Q: One tryptophan stands out at the site where this nanobody is modelled to bind, among helices that carry many acidic residues. The target is a HEPN domain-containing protein from an unclassified member of the Acidobacteriota. What are the two sequences, and how does the binder meet that tryptophan?
Target: MAKTKKQRVAEARDHLSRAQQQCDQAATDAWEPAEPADCVTKCFYAFENAVVAAAVGVGIAWTKNHVEKARLAKRLFDENKVRTDVSSNLTWLNPVRKDISYGEPGEELANVDLEDLVSDLEAFINEVEELLVSIEEG
Starting nanobody: QVQLVESGGALVQPGGSLRLSCAASGFTRRFSFMRWYRQAPGKEREWVAGMYTRTDFSSYEDSVKGRFTISRDDARNTVYLQMNSLKPEDTAVYYCNVKAGTKYWGQGTQVTVSS

Co-folded model of the target and the binder:
Amino acid sequence: MAKTKKQRVAEARDHLSRAQQQCDQAATDAWEPAEPADCVTKCFYAFENAVVAAAVGVGIAWTKNHVEKARLAKRLFDENKVRTDVSSNLTWLNPVRKDISYGEPGEELANVDLEDLVSDLEAFINEVEELLVSIEEG
Amino acid sequence: QVQLVESGGALVQPGGSLRLSCAASGFTRRFSFMRWYRQAPGKEREWVAGMYTRTDFSSYEDSVKGRFTISRDDARNTVYLQMNSLKPEDTAVYYCNVKAGTKYWGQGTQVTVSS
């Protein structure tokens, strides 16, 4: 039995709630003294979870592959489902996140503007919330 | 045109209290972060306190912990810094700061702690 609009939105909101929780945790890592590795890692996964939330809401399939999630973000933007193309965020963050997970954070981590990253993420999460509201009302 | 205006700076005796205000106008969306900085004569501007506005999580520079409190009032679009148990070392120009694409600073407000 195909998922209803109500079921898709409920599932999407679970993903978006996870993204929001990760965003809020990342915000605490952005302060003085900053925890850049933790902040960037949480922001990366939060961006992915928000992309998945948008995809689920509009009925687009997704996979757990990081590169495929970046491609999904681009598709959502190109199809006018979201107003912001966050595929670029995912693309540049993924190697940074990977270096952190191997215990080898590079110089690029020190150059990340953590406040901007968290703010961009929060704005995108709000965009996806607006999308889900519009789907519920339509 | 974004504008930040600090106020509340004054001359006070050691042990006194002040409440600084930063009124924001011209913003079309909520700031994720709001911060206070200070600059003493001959020194670099330094961070004092900050707030993540969604959850009100706050953080403070070590020398002001327990004495200073950052807060906000969304209805007035204003952020505050309550400063208690003031010391001569707190003498500085205090600035509020937000980032909305670029960093915005107020003009600063002078706090002088002297007998």

A: Structures and binding effects alike are computed here, not measured, and either may be wrong. Numbering is sequential along each chain. The tryptophan is the target's Trp31. Around it the binder places Phe33 and Arg35 from CDR1, and Tyr52, Phe57 and Ser59 from CDR2. Charged and polar contacts surround this center: binder Arg30 with the target's Glu122, Arg54 with Asp24, Arg35 with Glu115, and Lys99, in CDR3, with Asp113 and Asp116. This nanobody is the first parent sequence; a mutation joins it only if the predictions rank the new design higher.

Q: The first step is p.Ser32Thr/Phe33Leu/Phe57Val, two changes in CDR1 and one in CDR2. What happens?

A: Computed binding goes down sharply, and the parent sequence stays as it is. In the parent, Ser32 hydrogen-bonds to the target's Ser119 and Glu122, Phe33 packs against Ala27, Trp31, Glu115 and Val118, and Phe57 lies on Thr28 and Trp31. The variant has no reliably modelled placement, so its new contacts can't be read. Losing two aromatic rings near Trp31 may contribute, but the three mutations aren't separated.

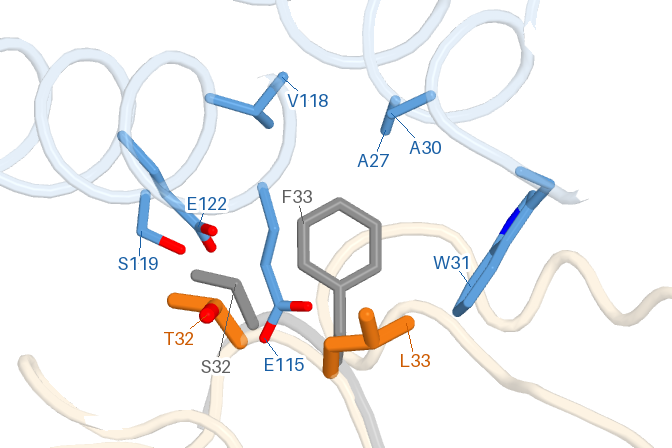
p.Phe33Leu and p.Ser32Thr laid onto the earlier pose, with the old side chains gray, the new ones orange and target residues, including Trp31, Glu115 and Ser119, blue. Throughout, dashed lines are the polar contacts of just the one model drawn; the discussion ignores those that don't recur across predictions.

Q: Next is p.Ser32Thr/Tyr52Phe/Thr55Ser. Tyr52 and Thr55 are both in CDR2. How does this fare?

A: It is predicted to be strongly deleterious, so nothing is carried forward. Tyr52 hydrogen-bonds to the target's Asp24 and packs on Asp24, Ala27 and Trp31; Thr55 also rests on Asp24. The model gives the variant no dependable position. Phenylalanine lacks tyrosine's hydroxyl, so the hydrogen bond to Asp24 can't survive, which is a plausible part of the loss.

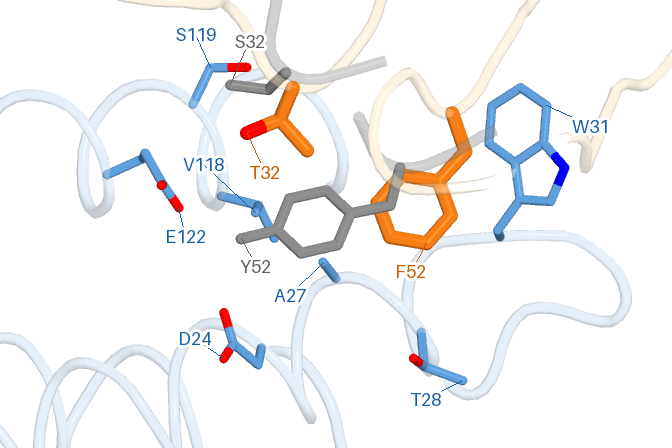
p.Tyr52Phe and p.Ser32Thr beside the target's Asp24, Trp31, Ser119 and Glu122.

Q: What about p.Thr55Ser/Lys99Arg, which pairs CDR2 with CDR3?

A: This pair is strongly disfavored by the calculation, and the parent sequence is unchanged. Thr55 packs on the target's Asp24, while Lys99 forms salt bridges with Asp113 and Asp116 and also touches Glu115. Both replacements are conservative: serine keeps a hydroxyl and arginine keeps a positive charge. With the variant's pose uncertain, the contacts don't explain so large a drop.

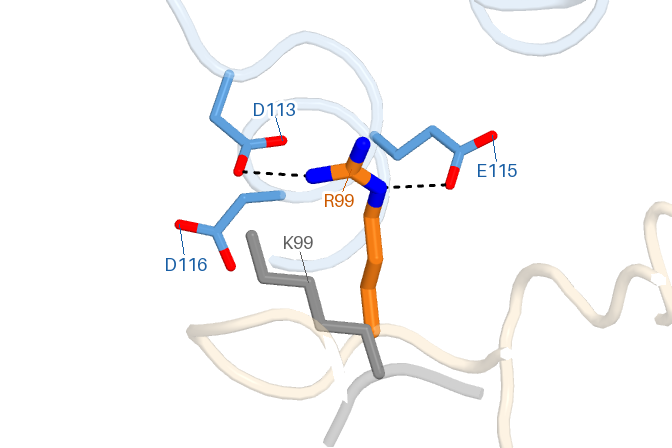
p.Lys99Arg near the target's Asp113, Glu115 and Asp116.

Q: Then comes p.Thr55Ser/Phe57Val/Lys103Asn, with Lys103 in CDR3. Is it kept?

A: No; the mutations are predicted to destabilize the complex severely. In the parent sequence, Thr55 sits on the target's Asp24, Phe57 packs on Thr28 and Trp31, and Lys103 has no lasting contact. No trustworthy arrangement emerges for the variant. Valine is smaller and not aromatic, so it may cover Trp31 less well in this pose, though the other two changes can't be excluded.

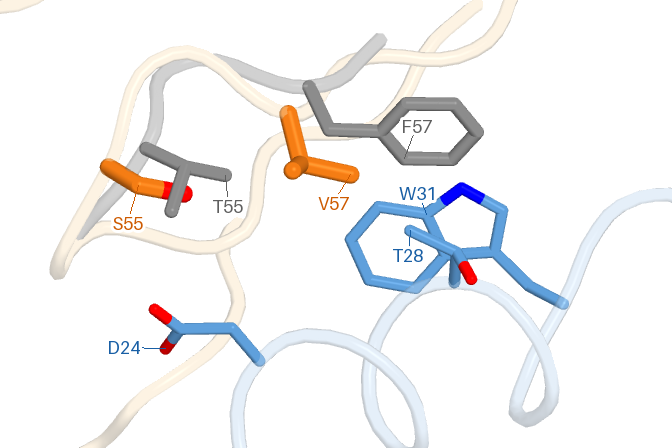
p.Phe57Val and p.Thr55Ser near the target's Asp24, Thr28 and Trp31.

Q: The following step is p.Gly50Met/Arg54Lys, both in CDR2. What is its effect?

A: Computed binding falls by a large margin, and the parent sequence stands. Gly50 only grazes the target's Trp31. Arg54 packs on Gln20 and Asp24 and makes a salt bridge with Asp24. Lysine retains the positive charge, so charge loss isn't the answer. Methionine's added bulk next to Trp31 may be, but the uncertain pose leaves this open.

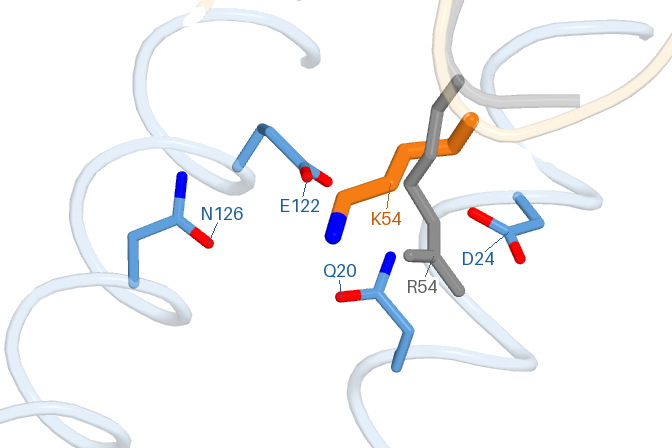
p.Arg54Lys near the target's Gln20, Asp24, Glu122 and Asn126.

Q: And p.Phe33Val/Gly50Arg/Tyr52Arg, which puts two arginines in CDR2?

A: The triple is predicted to be highly deleterious and is dropped. Phe33 and Tyr52 both pack against the target's Ala27 and Trp31 in the parent, and Tyr52 also bonds to Asp24; Gly50 makes only slight contact with Trp31. Nothing definite can be read from the variant's pose. The likely cost is two aromatic side chains lost from the tryptophan's surroundings at once.

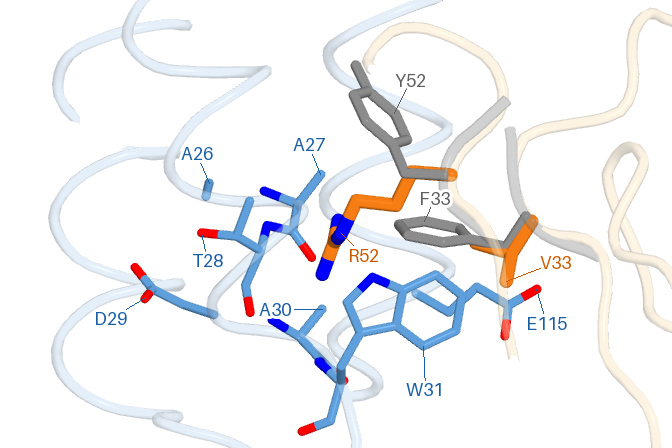
p.Tyr52Arg and p.Phe33Val laid onto the earlier pose, near the target's Ala27, Ala30, Trp31 and Glu115.

Q: Now p.Phe33Met/Tyr52Glu/Arg54Lys. How does an acidic residue at position 52 do in this combination?

A: The combination is heavily disfavored by the calculation, leaving the parent sequence in place. Phe33 packs on the target's Ala27, Trp31, Glu115 and Val118, Tyr52 hydrogen-bonds to Asp24, and Arg54 pairs with that same aspartate. The variant's placement is unresolved. Glu52 would bring a negative charge toward Asp24, where repulsion is expected, although the step doesn't isolate it.

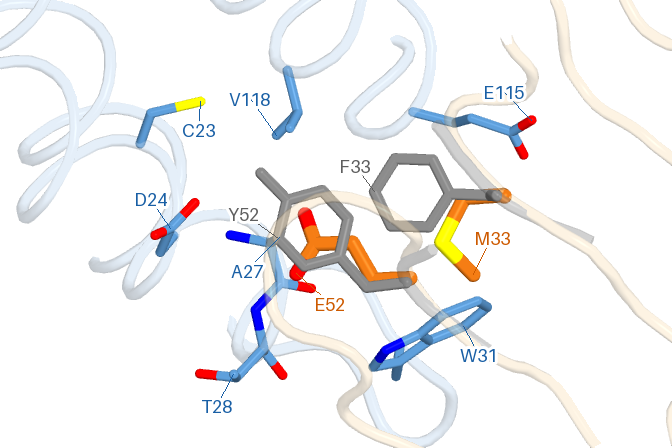
p.Phe33Met and p.Tyr52Glu laid onto the earlier pose, near the target's Asp24, Ala27, Trp31 and Glu115.

Q: The next step moves charge around: p.Arg30Ile/Ser32Arg/Arg54Lys. Does the complex tolerate it?

A: It is predicted to destabilize the complex strongly, and none of it is adopted. Arg30 forms a salt bridge with the target's Glu122, Ser32 hydrogen-bonds to Ser119 and Glu122, and Arg54 pairs with Asp24. Isoleucine has no charge to offer Glu122, which may hurt. Whether Arg32 makes up for it can't be seen, because the modelled pose is unreliable.

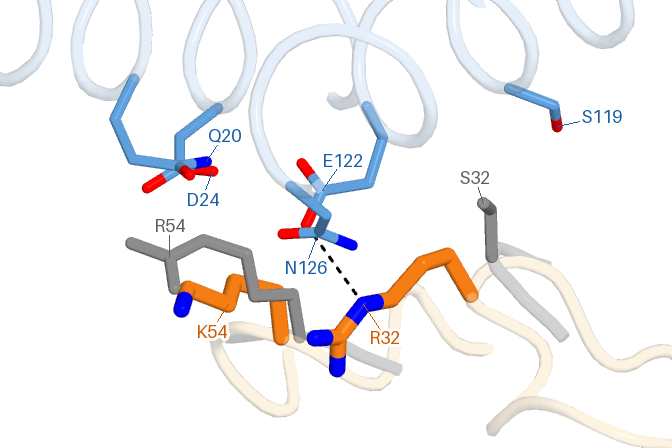
p.Arg54Lys and p.Ser32Arg near the target's Asp24, Ser119, Glu122 and Asn126.

Q: What does p.Phe33Asn/Arg54Tyr do?

A: A steep fall in computed binding follows, and the parent sequence remains. Phe33 has been packing on the target's Ala27, Trp31, Glu115 and Val118, and Arg54 on Gln20 and Asp24, with a salt bridge to Asp24. No new contacts can be assigned with confidence. Asparagine is polar and smaller, so it is probably a poor stand-in for phenylalanine's packing, but Tyr54 changes at the same time.

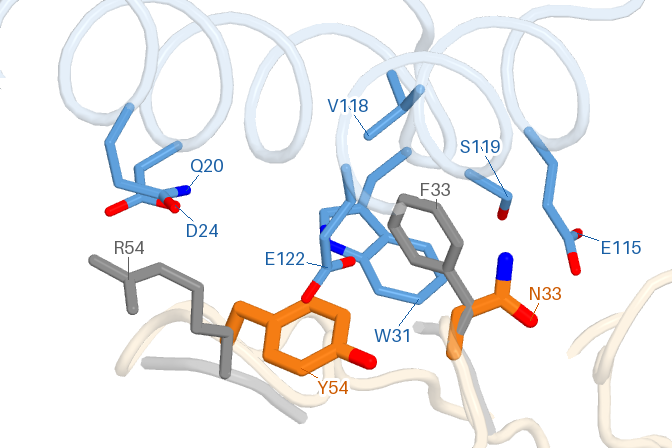
p.Phe33Asn and p.Arg54Tyr laid onto the earlier pose, near the target's Gln20, Asp24, Trp31 and Val118.

Q: Three mutations already seen in other company come together: p.Ser32Thr/Phe33Leu/Tyr52Phe. What is the result?

A: This one is favored by the calculation, and all three mutations enter the parent sequence. The modelled pose shifts. Phe52 now packs on the target's Ala27, Ala30, Trp31, Glu115, Val118 and Glu122, while Leu33 packs on Trp31, Glu115 and Ser119. Thr32 gives up Ser32's hydrogen bonds but packs on Ser119, Glu122 and Ala123. Arg54 leaves Asp24 and packs on Glu122, to which its backbone also hydrogen-bonds. Arg35 and Trp47 lose their packing on Trp31 and Glu32. Phenylalanine's apolar ring probably suits Ala27, Ala30 and Val118, but no single mutation earns the credit.

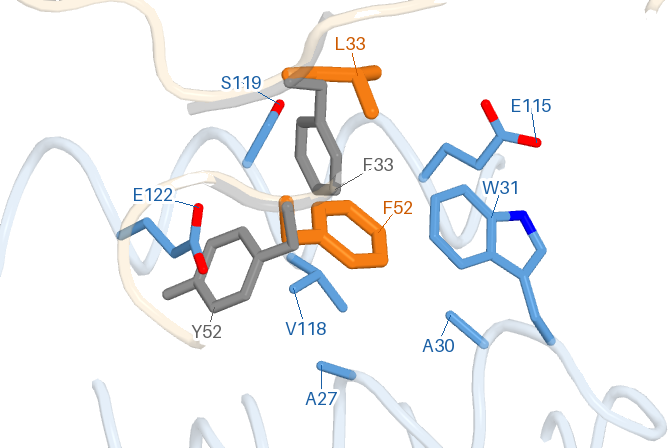
p.Tyr52Phe and p.Phe33Leu, with the old binder laid onto the new pose, near the target's Ala27, Trp31, Glu115 and Val118.

Q: From this new parent, the step is p.Arg30Pro/Arg54Tyr/Ser58Lys. What changes?

A: The set is predicted to be strongly deleterious and is rejected. This time the contacts are readable. Arg54 had hydrogen-bonded to the target's Gln20 and Asn126 and packed on Gln20, Glu122 and Ile125; Tyr54 only packs on Glu122 and Asn126. Pro30 loses Arg30's packing on Asn126, and Lys58 grazes Trp31 just as Ser58 did. Lys103 gains contact with Asp116, but Thr32 and Phe52 lose some packing. The missing positive charge beside Glu122 is one likely reason.

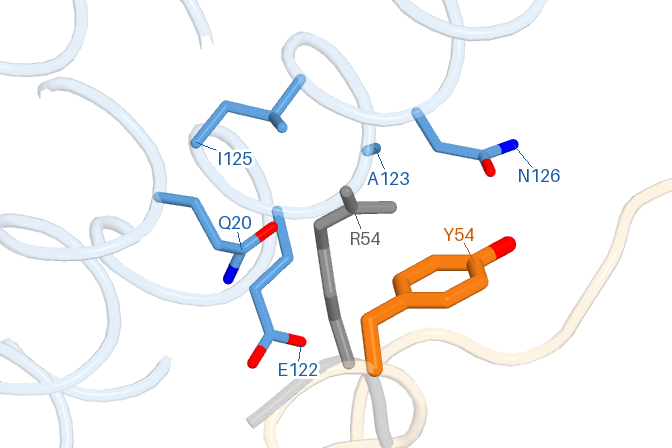
p.Arg54Tyr near the target's Gln20, Glu122, Ile125 and Asn126.

Q: How about p.Arg35Met/Arg54Gly/Lys99Phe, one mutation in each CDR?

A: Computed binding drops steeply, so the parent sequence is kept. Arg35 has a salt bridge with the target's Glu115, Arg54 holds Gln20 and Asn126, and Lys99 has salt bridges with Asp116 and Asp120 plus hydrogen bonds to Ser119 and the backbone of Asp116. The variant settles into no clear pose. Three positive charges vanish from an acidic surface, which probably matters more than any one contact.

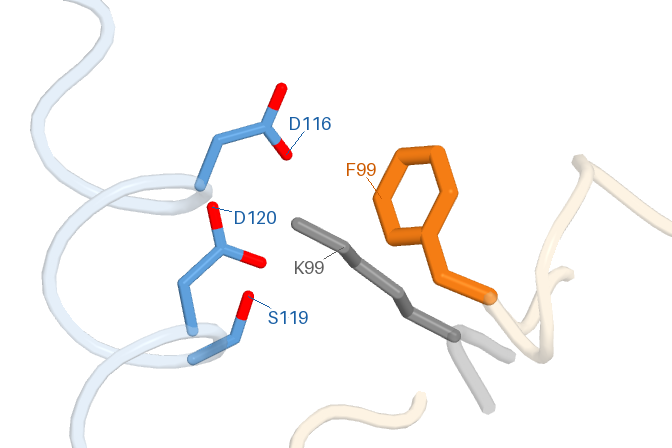
p.Lys99Phe laid onto the earlier pose, near the target's Asp116, Ser119 and Asp120.

Q: Next, p.Arg30Asp/Ser59Asp adds two acidic residues. What is predicted?

A: A large loss: the pair is disfavored by the calculation and not carried forward. Arg30 packs on the target's Asn126, and Ser59 packs on Trp31 and hydrogen-bonds to Glu32. The variant's own contacts stay undefined. An aspartate at position 59 would sit near Glu32, so like charges may repel, though Asp30 could contribute too.

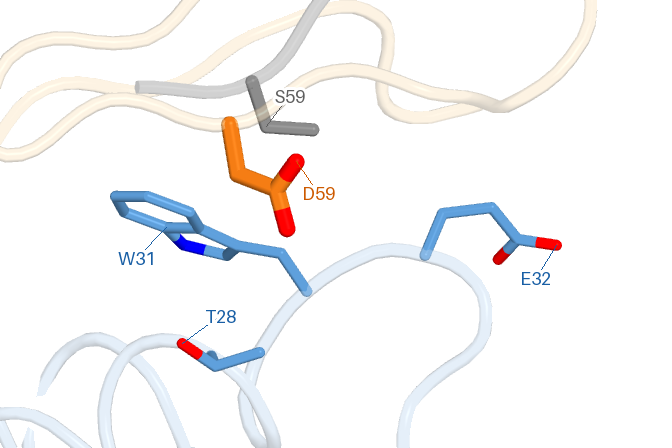
p.Ser59Asp near the target's Thr28, Trp31 and Glu32.

Q: Then p.Arg29Tyr/Thr55Ser/Phe57Val. Does it help?

A: Yes, it is predicted to be beneficial, and the parent sequence takes up all three. Tyr29 packs on the target's Arg83, where Arg29 had no steady partner. Ser55 hydrogen-bonds to Asp24 and Glu122, and its backbone still bonds to Glu122, although Thr55's packing on Cys23 and Ala27 is gone. Val57 keeps Ala27 but leaves Thr28, Trp31 and Glu32. Serine is smaller yet retains the hydroxyl, which may be why the polar contacts hold. The gain belongs to the group.

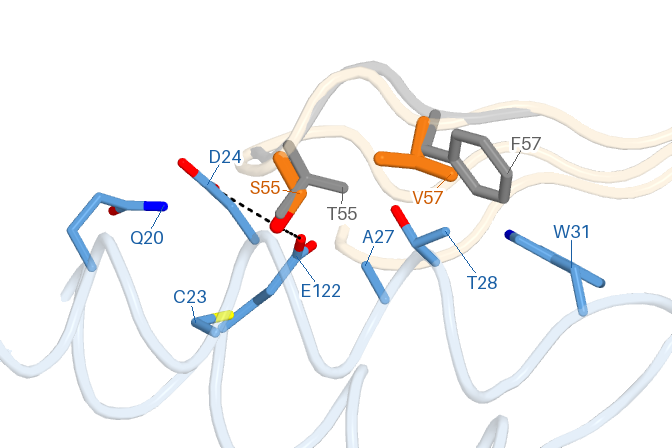
p.Thr55Ser and p.Phe57Val near the target's Asp24, Ala27, Trp31 and Glu122.

Q: The next step is confined to CDR3: p.Lys99Arg/Lys103Asn. What comes of it?

A: The pair is predicted to stabilize the complex, and both mutations are carried forward. Arg99 keeps salt bridges with the target's Asp116 and Asp120 and packs on Asp116 and Ser119, losing only Lys99's hydrogen bond to the backbone of Asp116. Asn103 trades salt bridges with Asp113 and Asp116 for a hydrogen bond to Asp116, while Arg35 adds a salt bridge there. Arginine's retained charge fits these acidic partners, but the separate contributions are unknown.

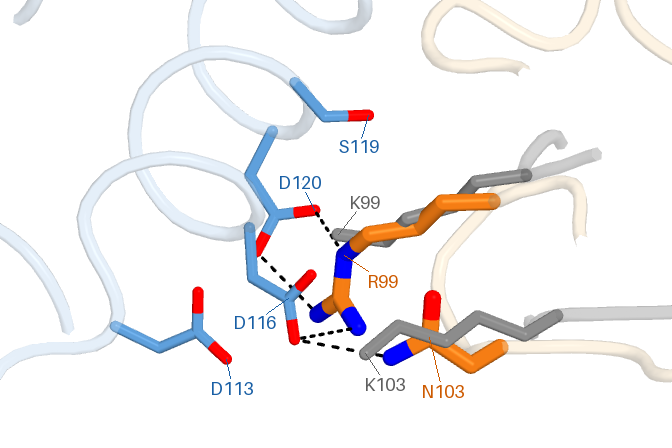
p.Lys99Arg and p.Lys103Asn near the target's Asp113, Asp116, Ser119 and Asp120.

Q: And p.Gly50Ala/Val57Phe/Arg99Ile, which restores the original phenylalanine at 57?

A: It is predicted to be severely deleterious, and the parent sequence holds. Gly50 barely meets the target's Trp31, Val57 packs on Ala27, and Arg99 forms salt bridges with Asp116 and Asp120. No firm pose is available for the variant. Isoleucine can't form those salt bridges, a likely contributor, but alanine and phenylalanine aren't cleared of blame.

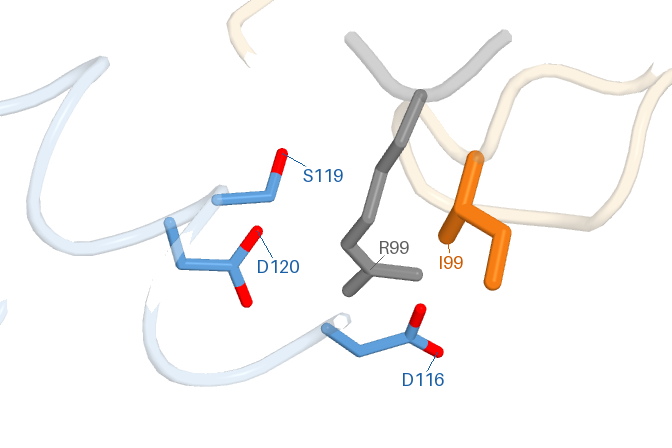
p.Arg99Ile laid onto the earlier pose, near the target's Asp116, Ser119 and Asp120.

Q: What about p.Tyr29Glu/Asn103His?

A: The pair is predicted to be neutral, so the parent sequence isn't replaced. Glu29 loses Tyr29's packing on the target's Arg83. His103 keeps the hydrogen bond to Asp116 and adds packing on it, but Arg35's salt bridge with Asp116 disappears. This small exchange of contacts is consistent with little net change.

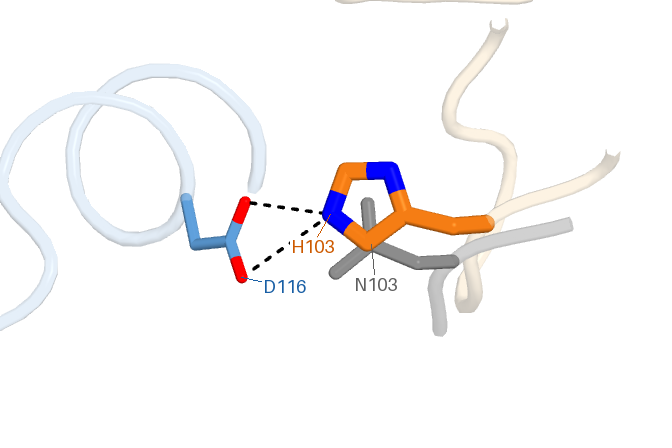
p.Asn103His near the target's Asp116.

Q: Which design ends up best, and what does the target want from a binder?
Best design: QVQLVESGGALVQPGGSLRLSCAASGFTYRFTLMRWYRQAPGKEREWVAGMFTRSDVSSYEDSVKGRFTISRDDARNTVYLQMNSLKPEDTAVYYCNVRAGTNYWGQGTQVTVSS

A: The best is the parent sequence after p.Lys99Arg/Lys103Asn. It carries p.Arg29Tyr, p.Ser32Thr, p.Phe33Leu, p.Tyr52Phe, p.Thr55Ser, p.Phe57Val, p.Lys99Arg and p.Lys103Asn, and its computed binding is far better than the starting design's.

The predictions favor an apolar center and a charged rim. Around the target's Trp31, that means Phe52 and Leu33, with Val57 on neighboring Ala27. Arginine or glutamate at 52, and valine, methionine or asparagine at 33, appear only in steps that fail.

On the rim, positive charge suits the acidic residues: Arg35 for Glu115 and Asp116, and Arg99 for Asp116 and Asp120. Uncharged replacements at either position come only with large predicted losses. Arg54 serves Gln20, Glu122 and Asn126, and every step that alters it fails, even with lysine. Small hydroxyl residues fit at 55, where serine reaches Asp24 and Glu122, and at 59, where aspartate is best avoided. Glycine at 50 looks safest. Positions 29 and 103 seem more forgiving.

These lessons stay tentative because mutations were always tried in groups. Context matters as well: p.Tyr52Phe, p.Thr55Ser, p.Phe57Val and p.Lys99Arg each sit in a failing step before joining a favored one, so a mutation is best judged in the pose and company it will have.

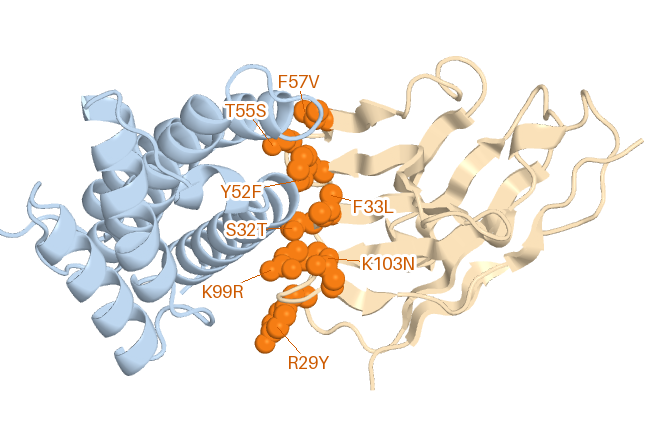
The whole final complex, with the target pale blue, the binder pale orange and the side chains that differ from the start shown as orange spheres.